Mutating a minibinder against a Lentzea dioxygenase

The target is 2,3-dihydroxyphenylpropionate 1,2-dioxygenase from Lentzea: MKNRLTVCASHLITLPSAPHGPVRGAIGTAREAVAAFDPELVVFFGTDHRRAFRAVVPTFAVVLAATAQGDVAGPVGTYDVPSDLGRALVANLVAHDFDIATAYEAALDHAFGHTTRDLLGAIDARPVLPVFINCASPPHASFRRAASLGRRVGEFFADKRVLYVGSGGLAHDLPGFREPETGVVLTEEERQAWIKSVNERARSEGTIRELVRTWDETFLAGVGGTSWDWLDEIGTDLVERGGNGAAECLTWTAAWAAGGEALTTLAHEFDTNGRAVVMSAR

The starting binder has 67 residues and three helices: MTRYQIMVEIKKELVGDEVDIDLENFDNEDFVKMSELAEEASESGDKKLAFKLRRALSAYAYYGGDR

The predicted pose of the binder on its target:
């Protein structure tokens, strides 16, 4: 009997606003596979959208107590976090040269909440150990470093029946990720030019989709195998090639490396951003 | 301009003339309301409006915490 299953999914798949296409069916298929696998532990690699981690943004953190804050039509409630396992994982990661943060508590946003609900039915249905990966606040870890974290986590839990989850992505180019950094002062002329460029981009977004779709296909092919040879290249010029949302795939990369198995794409579609569900063999 | 203020301007440009929702003081209830409008636009075949609404919703999902 296999003791691991890996599922990665874009978050927000089941929103009323989301397309009613094959990705919505695929998350249901994944939920059925998760129920049949019957995990004793869920290790969830997720990010934040500056809702839980604001003043201090660690590269990686293990969360020892968590609530779901309910943003973006998400669930509200308390996760069943196995805090003793989380503490043991932190100690092991430190011993293996990871500068991992401990978040003693966090009110996690839609990055964790939606996908947990989609795969498990409720955020407290199973023990969930949240592992935060910074994706939204550059600088972030490399894809290779996220894979290294994931592999160490997978080795630590080798004797447990674990579902590994990655949530976020795929490629998307949100308005404003090319805005001035906090603290940069623009003249009024510069500000107006910047606003005009963002509005023109928002109107012309169809032409950029081919670039970001190609990034999606490359990433999905990479996690479709077990080789690490693609990890350095996928991160090259990431914002230009995959947009500001592609870094969320660091969470998928960690989950993929933790499970140690190729992930089959159940569905991939593209509307305002790339969306997919991938899963390891049952 | 903060990322939140930029998000407000982007929502106004995309859908400001299309919705009766306070785009400046936009909260999670407004997110749900706008999501329903996007679904309605999709079902009625108004693909342009559905796309604009989805872009505005994505902007809130990403930047709404940067107050």
């Amino acid at each position: 009997m296999k003791n691991r299953l890996t599922v990665c999914a874009s978050h927000l798949i089941t929103l009323p606003s989301a397309p009613h296409g094959p990705v919505r069916g695929a998350i249901g298929t994944a939920r059925e596979a998760v129920a049949a696998f019957d995990p004793e532990l869920v290790v969830f690699f997720g990010t934040d959208h500056r809702r839980a981690f604001r003043a201090v943004v660690p590269t990686f953190a293990v969360v020892l107590a968590a609530t779901a804050q309910g943003d973006v039509a998400g669930p509200v409630g308390t996760y069943d976090v196995p805090s003793d396992l989380g503490r043991a994982l932190v100690a092991n990661l430190v011993a293996h040269d990871f500068d991992i943060a401990t978040a003693y508590e966090a009110a996690l946003d839609h990055a964790f909440g939606h996908t947990t609900r989609d795969l498990l039915g409720a955020i407290d249905a199973r023990p969930v150990l949240p592992v935060f990966i910074n994706c939204a606040s550059p600088p972030h870890a490399s894809f290779r470093r996220a894979a290294s974290l994931g592999r160490r986590v997978g080795e630590f839990f080798a004797d447990k029946r674990v579902l590994y989850v990655g949530s976020g992505g795929l490629a998307h180019d949100l308005p404003g990720f090319r805005e001035p950094e906090t603290g940069v002062v623009l003249t009024e002329e510069e500000r107006q030019a910047w606003i005009k460029s963002v509005n023109e981009r928002a109107r012309s977004e169809g032409t950029i989709r081919e670039l970001v779709r190609t990034w999606d296909e490359t990433f999905l092919a990479g996690v479709g195998g077990t080789s690490w040879d693609w990890l350095d290249e996928i991160g090259t010029d990431l914002v230009e090639r995959g947009g500001n949302g592609a870094a969320e795939c660091l969470t998928w990369t960690a989950a993929w490396a933790a499970g140690g198995e190729a992930l089959t794409t159940l569905a991939h579609e593209f509307d305002t951003n790339g969306r997919a569900v991938v899963m390891s063999a049952r | 301009m903060t990322r939140y203020q930029i998000m407000v301007e982007i929502k106004k440009e995309l859908v400001g003339d299309e919705v009766d929702i306070d785009l400046e003081n936009f909260d999670n209830e407004d997110f749900v309301k706008m999501s329903e409008l996007a679904e309605e636009a999709s079902e009625s075949g108004d693909k342009k409006l559905a796309f604009k609404l989805r872009r505005a919703l994505s902007a809130y999902a990403y930047y709404g915490g940067d107050r």

The site combines target loops, including Ile13 to Ser17, His49 to Arg54, His172 to Phe177 and Asp271 to Asn273, with a helix carrying Ile195, Asn199 and Arg203. All structures and binding outcomes here are computed predictions of each variant's interface, not experimental measurements. Each step mutates the working design, the best one so far.

We begin with N28T and E39S in helix 2 and F51W in helix 3. Modeling suggests that the binder loses affinity. Thr28 hydrogen-bonds to the backbone of target Asp71 instead of Val72, and the short Ser39 nearly loses target Pro16. The bulkier Trp51 keeps target Thr272 but trades Glu205 for Ala202. Any of these could be responsible, and none is kept.

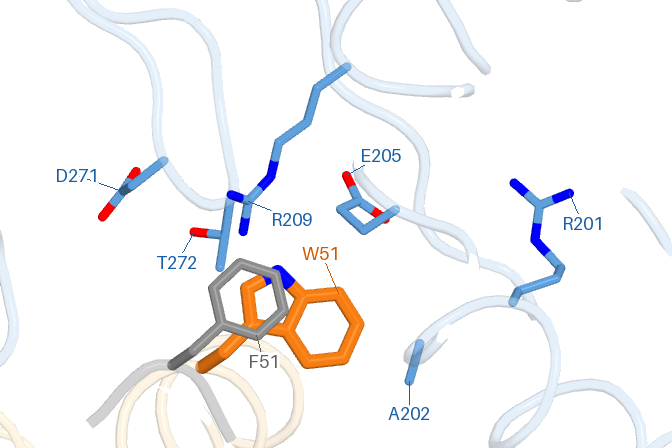
F51W near target Ala202, Glu205 and Thr272, with the old side chain gray, the new one orange and target residues blue. These views use one predicted model apiece and draw its polar contacts as dashes; the text counts only contacts that most of the models share.

Next is G65L, in the binder's tail. Versus the working design, it is predicted to bind far worse, with no reliable placement on the target. The backbone of Gly65 hydrogen-bonds to target Arg54, and leucine may be too bulky or too restricted in its backbone angles to allow this. Glycine stays.

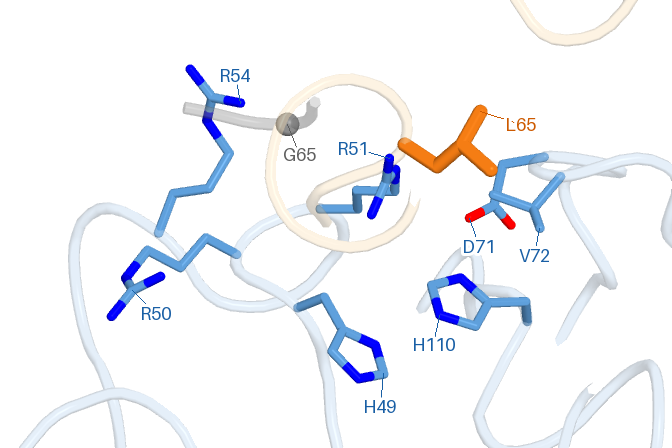
G65L laid onto the working design's pose, near target Arg50, Arg51 and Arg54.

Under Y62I, in helix 3, predicted affinity goes down. Tyr62 lies against target His49, Ala136 and Leu174, whereas isoleucine touches Leu174 and Phe177. The shorter, branched side chain probably cannot fill the ring's space, so tyrosine remains.

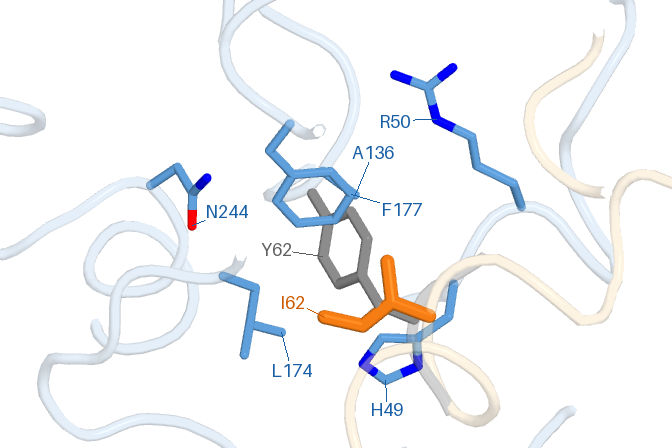
Y62I among target His49, Ala136, Leu174 and Phe177.

The next step combines S35T in helix 2 with K52R and S58E in helix 3. Computed binding strength seems higher than for the working design. Ser58 only grazes the target, but Glu58 reaches its Ile13, Thr14 and Leu174, hydrogen-bonding to Thr14 and forming a salt bridge with Arg275. Thr35 settles against target Pro16, while position 52 has no lasting contact before or after. The glutamate is the likeliest contributor, though it is not tested alone. All three carry forward.

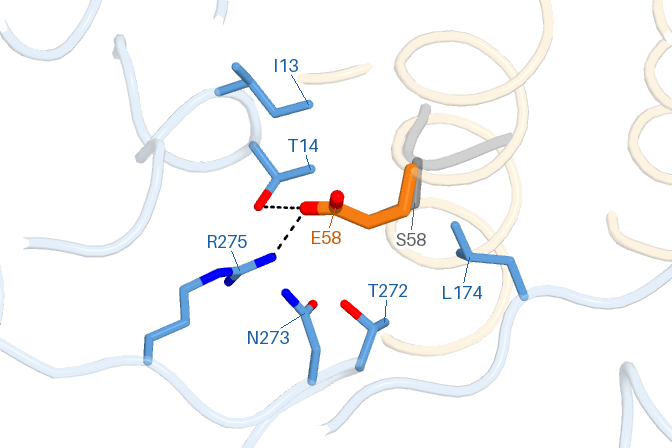
S58E with target Ile13, Thr14, Leu174 and Arg275.

Now consider R54K, in helix 3. In the modeled complex, this variant is predicted to bind more favorably than the working design. Lysine preserves the salt bridge to target Asp271 and gives up arginine's contact with Thr272, while the binder's Arg55 gains contact with target Leu174. The contacts do not clearly explain the improvement. Lys54 is adopted.

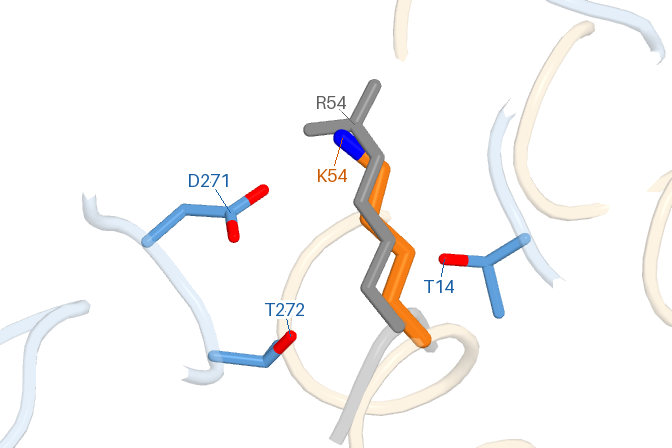
R54K beside target Asp271 and Thr272.

Then come E13D in helix 1, E43A in helix 2 and L57A in helix 3. Modeling suggests that the binder gains affinity. Glu13 pairs with target Arg203 but sits near the like-charged Glu200. The shorter Asp13 keeps that salt bridge without the nearby repulsion, hydrogen-bonds to target Asn199 and touches Ile195 and Lys196. Position 43 stays out of the interface, and Ala57 largely gives up leucine's contact with target Thr14. Aspartate plausibly fits the target helix better, but the three are judged, and kept, together.

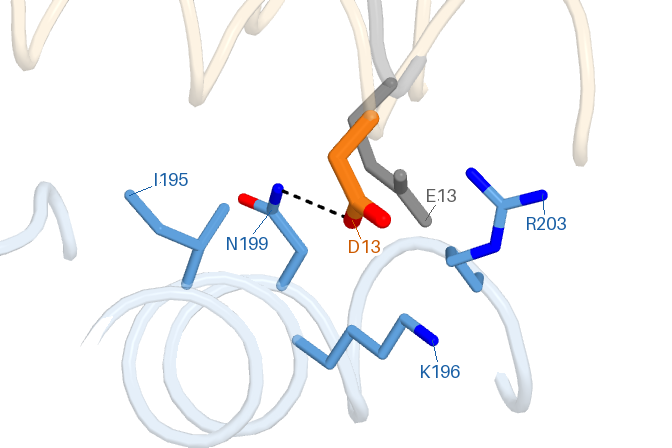
E13D with target Ile195, Lys196, Asn199 and Arg203.

We turn to L14E in helix 1, with T2S and L23F in loops. Versus the working design, this set is predicted to bind far worse, and no dependable pose emerges. Of the replaced residues, only Leu14 steadily touches the target, resting on Asn199 and hydrogen-bonding through its backbone to Arg203. That makes L14E the main suspect. The set is discarded.

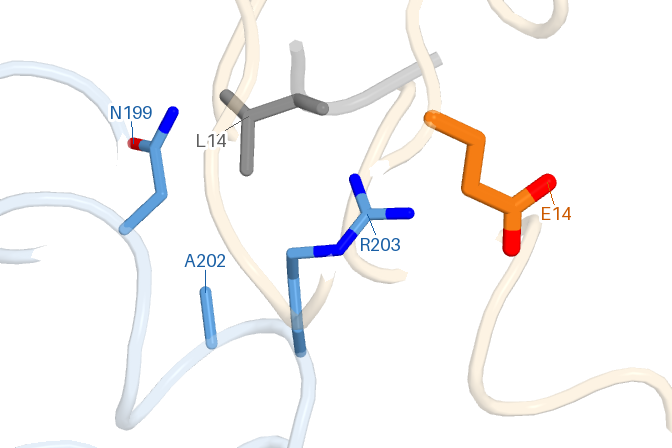
L14E laid onto the working design's pose, near target Asn199, Ala202 and Arg203.

Under L14Y, with R52D and A57I in helix 3, predicted affinity falls. Tyr14 still contacts target Asn199 but loses the backbone bond to Arg203. Asp52 turns a like-charge encounter with Arg203 into a salt bridge, yet loses target Ala202, and Ile57 only brushes the target. Elsewhere, binder Arg3 loses its salt bridge to target Glu181. One attractive new charge pair does not ensure a better interface, and the working design stands.

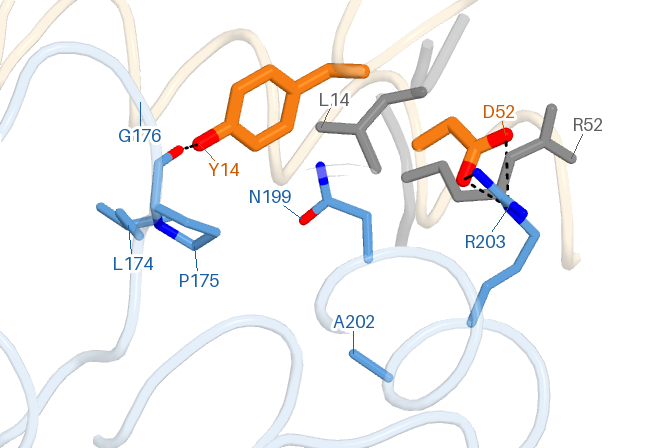
L14Y and R52D near target Asn199, Ala202 and Arg203.

The next step is L14E alone. Computed binding strength seems far lower, and the model cannot place the binder with confidence. This mutation is thus sufficient for the loss, even with the positive target Arg203 nearby. Perhaps a carboxylate is costly to bury where leucine meets target Asn199. Leucine stays.

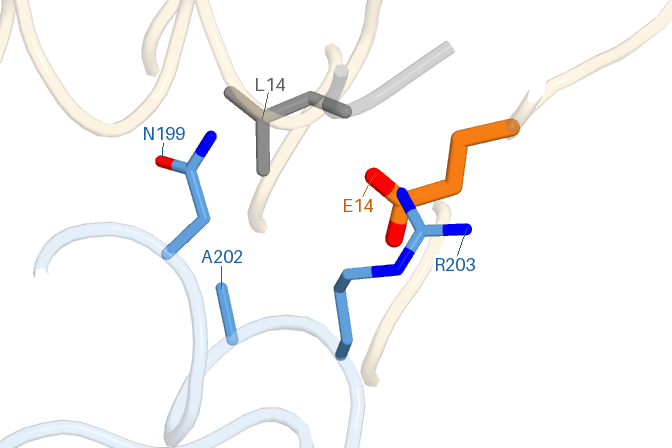
L14E alone, laid onto the working design's pose beside target Asn199, Ala202 and Arg203.

Now L14E is joined by I21F in a loop and V32I in helix 2. In the modeled complex, the variant is predicted to bind far less favorably and finds no trustworthy pose. Ile21 has no regular target contact and Val32 only skims target Ala73, so enlarging them offers little to offset losing Leu14. Nothing is carried forward.

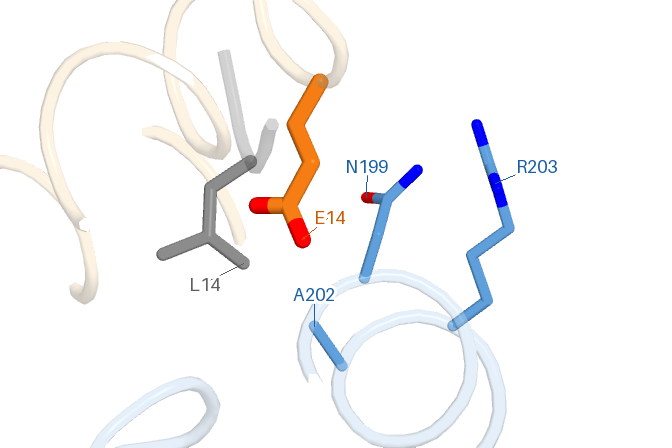
L14E in the variant with I21F and V32I, near target Asn199, Ala202 and Arg203.

Another combination is L14E and I21F with E36K in helix 2. Modeling suggests a large loss of affinity, again without a settled pose. Binder Glu36 has no persistent target partner, and reversing its charge does not compensate for L14E. This set is also dropped.

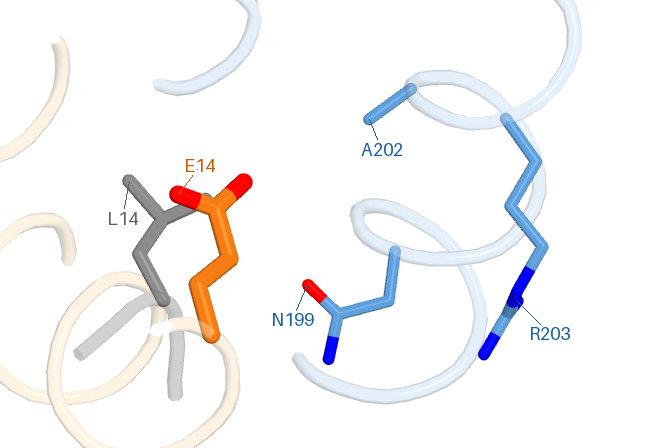
L14E in the variant with I21F and E36K, near target Asn199, Ala202 and Arg203.

Next are E39R in helix 2 and K54L and Y63F in helix 3. Versus the working design, the variant is predicted to bind far worse. Arg39 loses glutamate's hydrogen bond to the backbone of target Ser17, and the uncharged Leu54 loses Asp271. Phe63 still meets target Phe177 but, lacking a hydroxyl, no longer hydrogen-bonds to Asn244 or the Pro175 backbone. The losses probably add up, though their shares are unknown. None is kept.

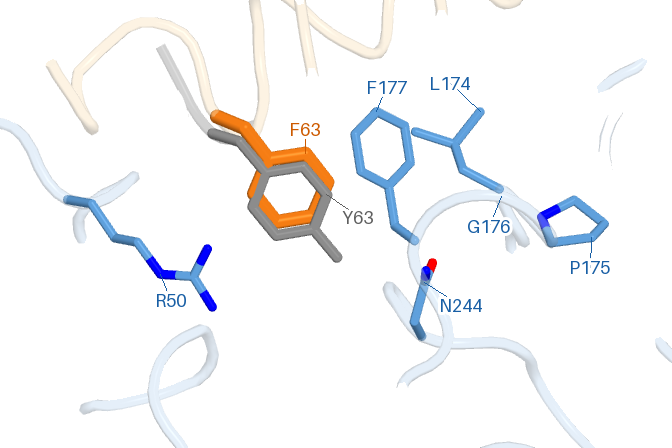
Y63F with target Pro175, Phe177 and Asn244.

Under R3Y and I10Q in helix 1 and E39F in helix 2, predicted affinity drops sharply, leaving the pose uncertain. Tyrosine cannot reproduce Arg3's salt bridge with target Glu181. Glutamine puts a polar group where Ile10 meets the nonpolar target Pro175, Ile195 and Val198, and phenylalanine lacks Glu39's hydrogen-bonding group. Any of these might matter, and all are set aside.

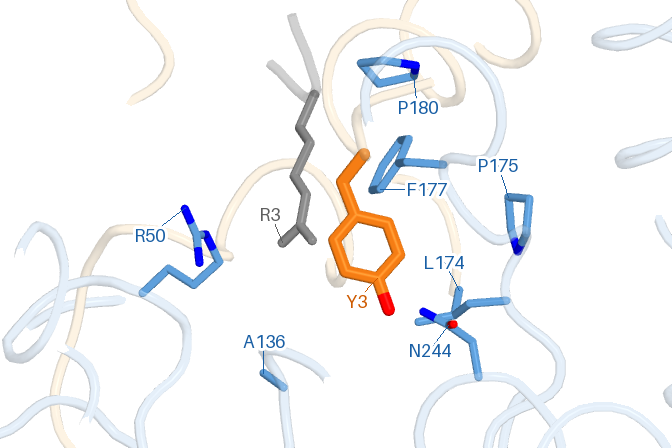
R3Y laid onto the working design's pose, near target Arg50, Phe177 and Pro180.

Now take D13S, L14I and K54A. Computed binding strength seems far lower, with no convincing placement. Ser13 and Ala54 lack the charges that pair with target Arg203 and Asp271, and isoleucine branches closer to the backbone than leucine, which may spoil the fit against target Asn199. The effects cannot be separated, and the working design is unchanged.

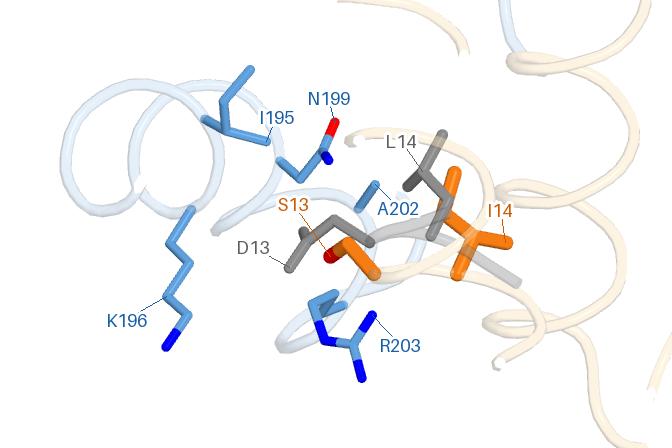
D13S and L14I laid onto the working design's pose, near target Lys196, Asn199 and Arg203.

The best design overall carries E13D, S35T, E43A, K52R, R54K, L57A and S58E. It is predicted to bind far better than the start, with a confidently modeled interface: MTRYQIMVEIKKDLVGDEVDIDLENFDNEDFVKMTELAEEASASGDKKLAFRLKRAAEAYAYYGGDR

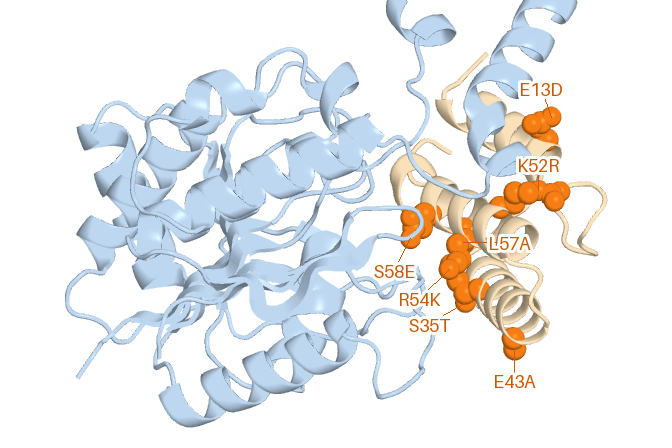
The final complex, with the target pale blue, the binder pale orange and side chains that differ from the start as orange spheres.

The predictions favor a binder that engages this target mainly through helices 1 and 3. Single mutations give the firmest guidance: leucine over glutamate at binder position 14, lysine over arginine at 54 facing target Asp271, tyrosine over isoleucine at 62 against target His49, Ala136 and Leu174, and glycine over leucine at 65 beside target Arg54.

Grouped mutations suggest, less firmly, acidic side chains at binder positions 13 and 58 for target Arg203 and Arg275, and arginine at 3 for target Glu181. They also favor nonpolar Ile10 and Phe51, and the hydrogen-bonding side chains of Asn28, Glu39 and Tyr63. The predictions argue against negative charge at 14, bulk at 65, loss of the ring at 62, and combinations that strip away salt bridges and hydrogen bonds.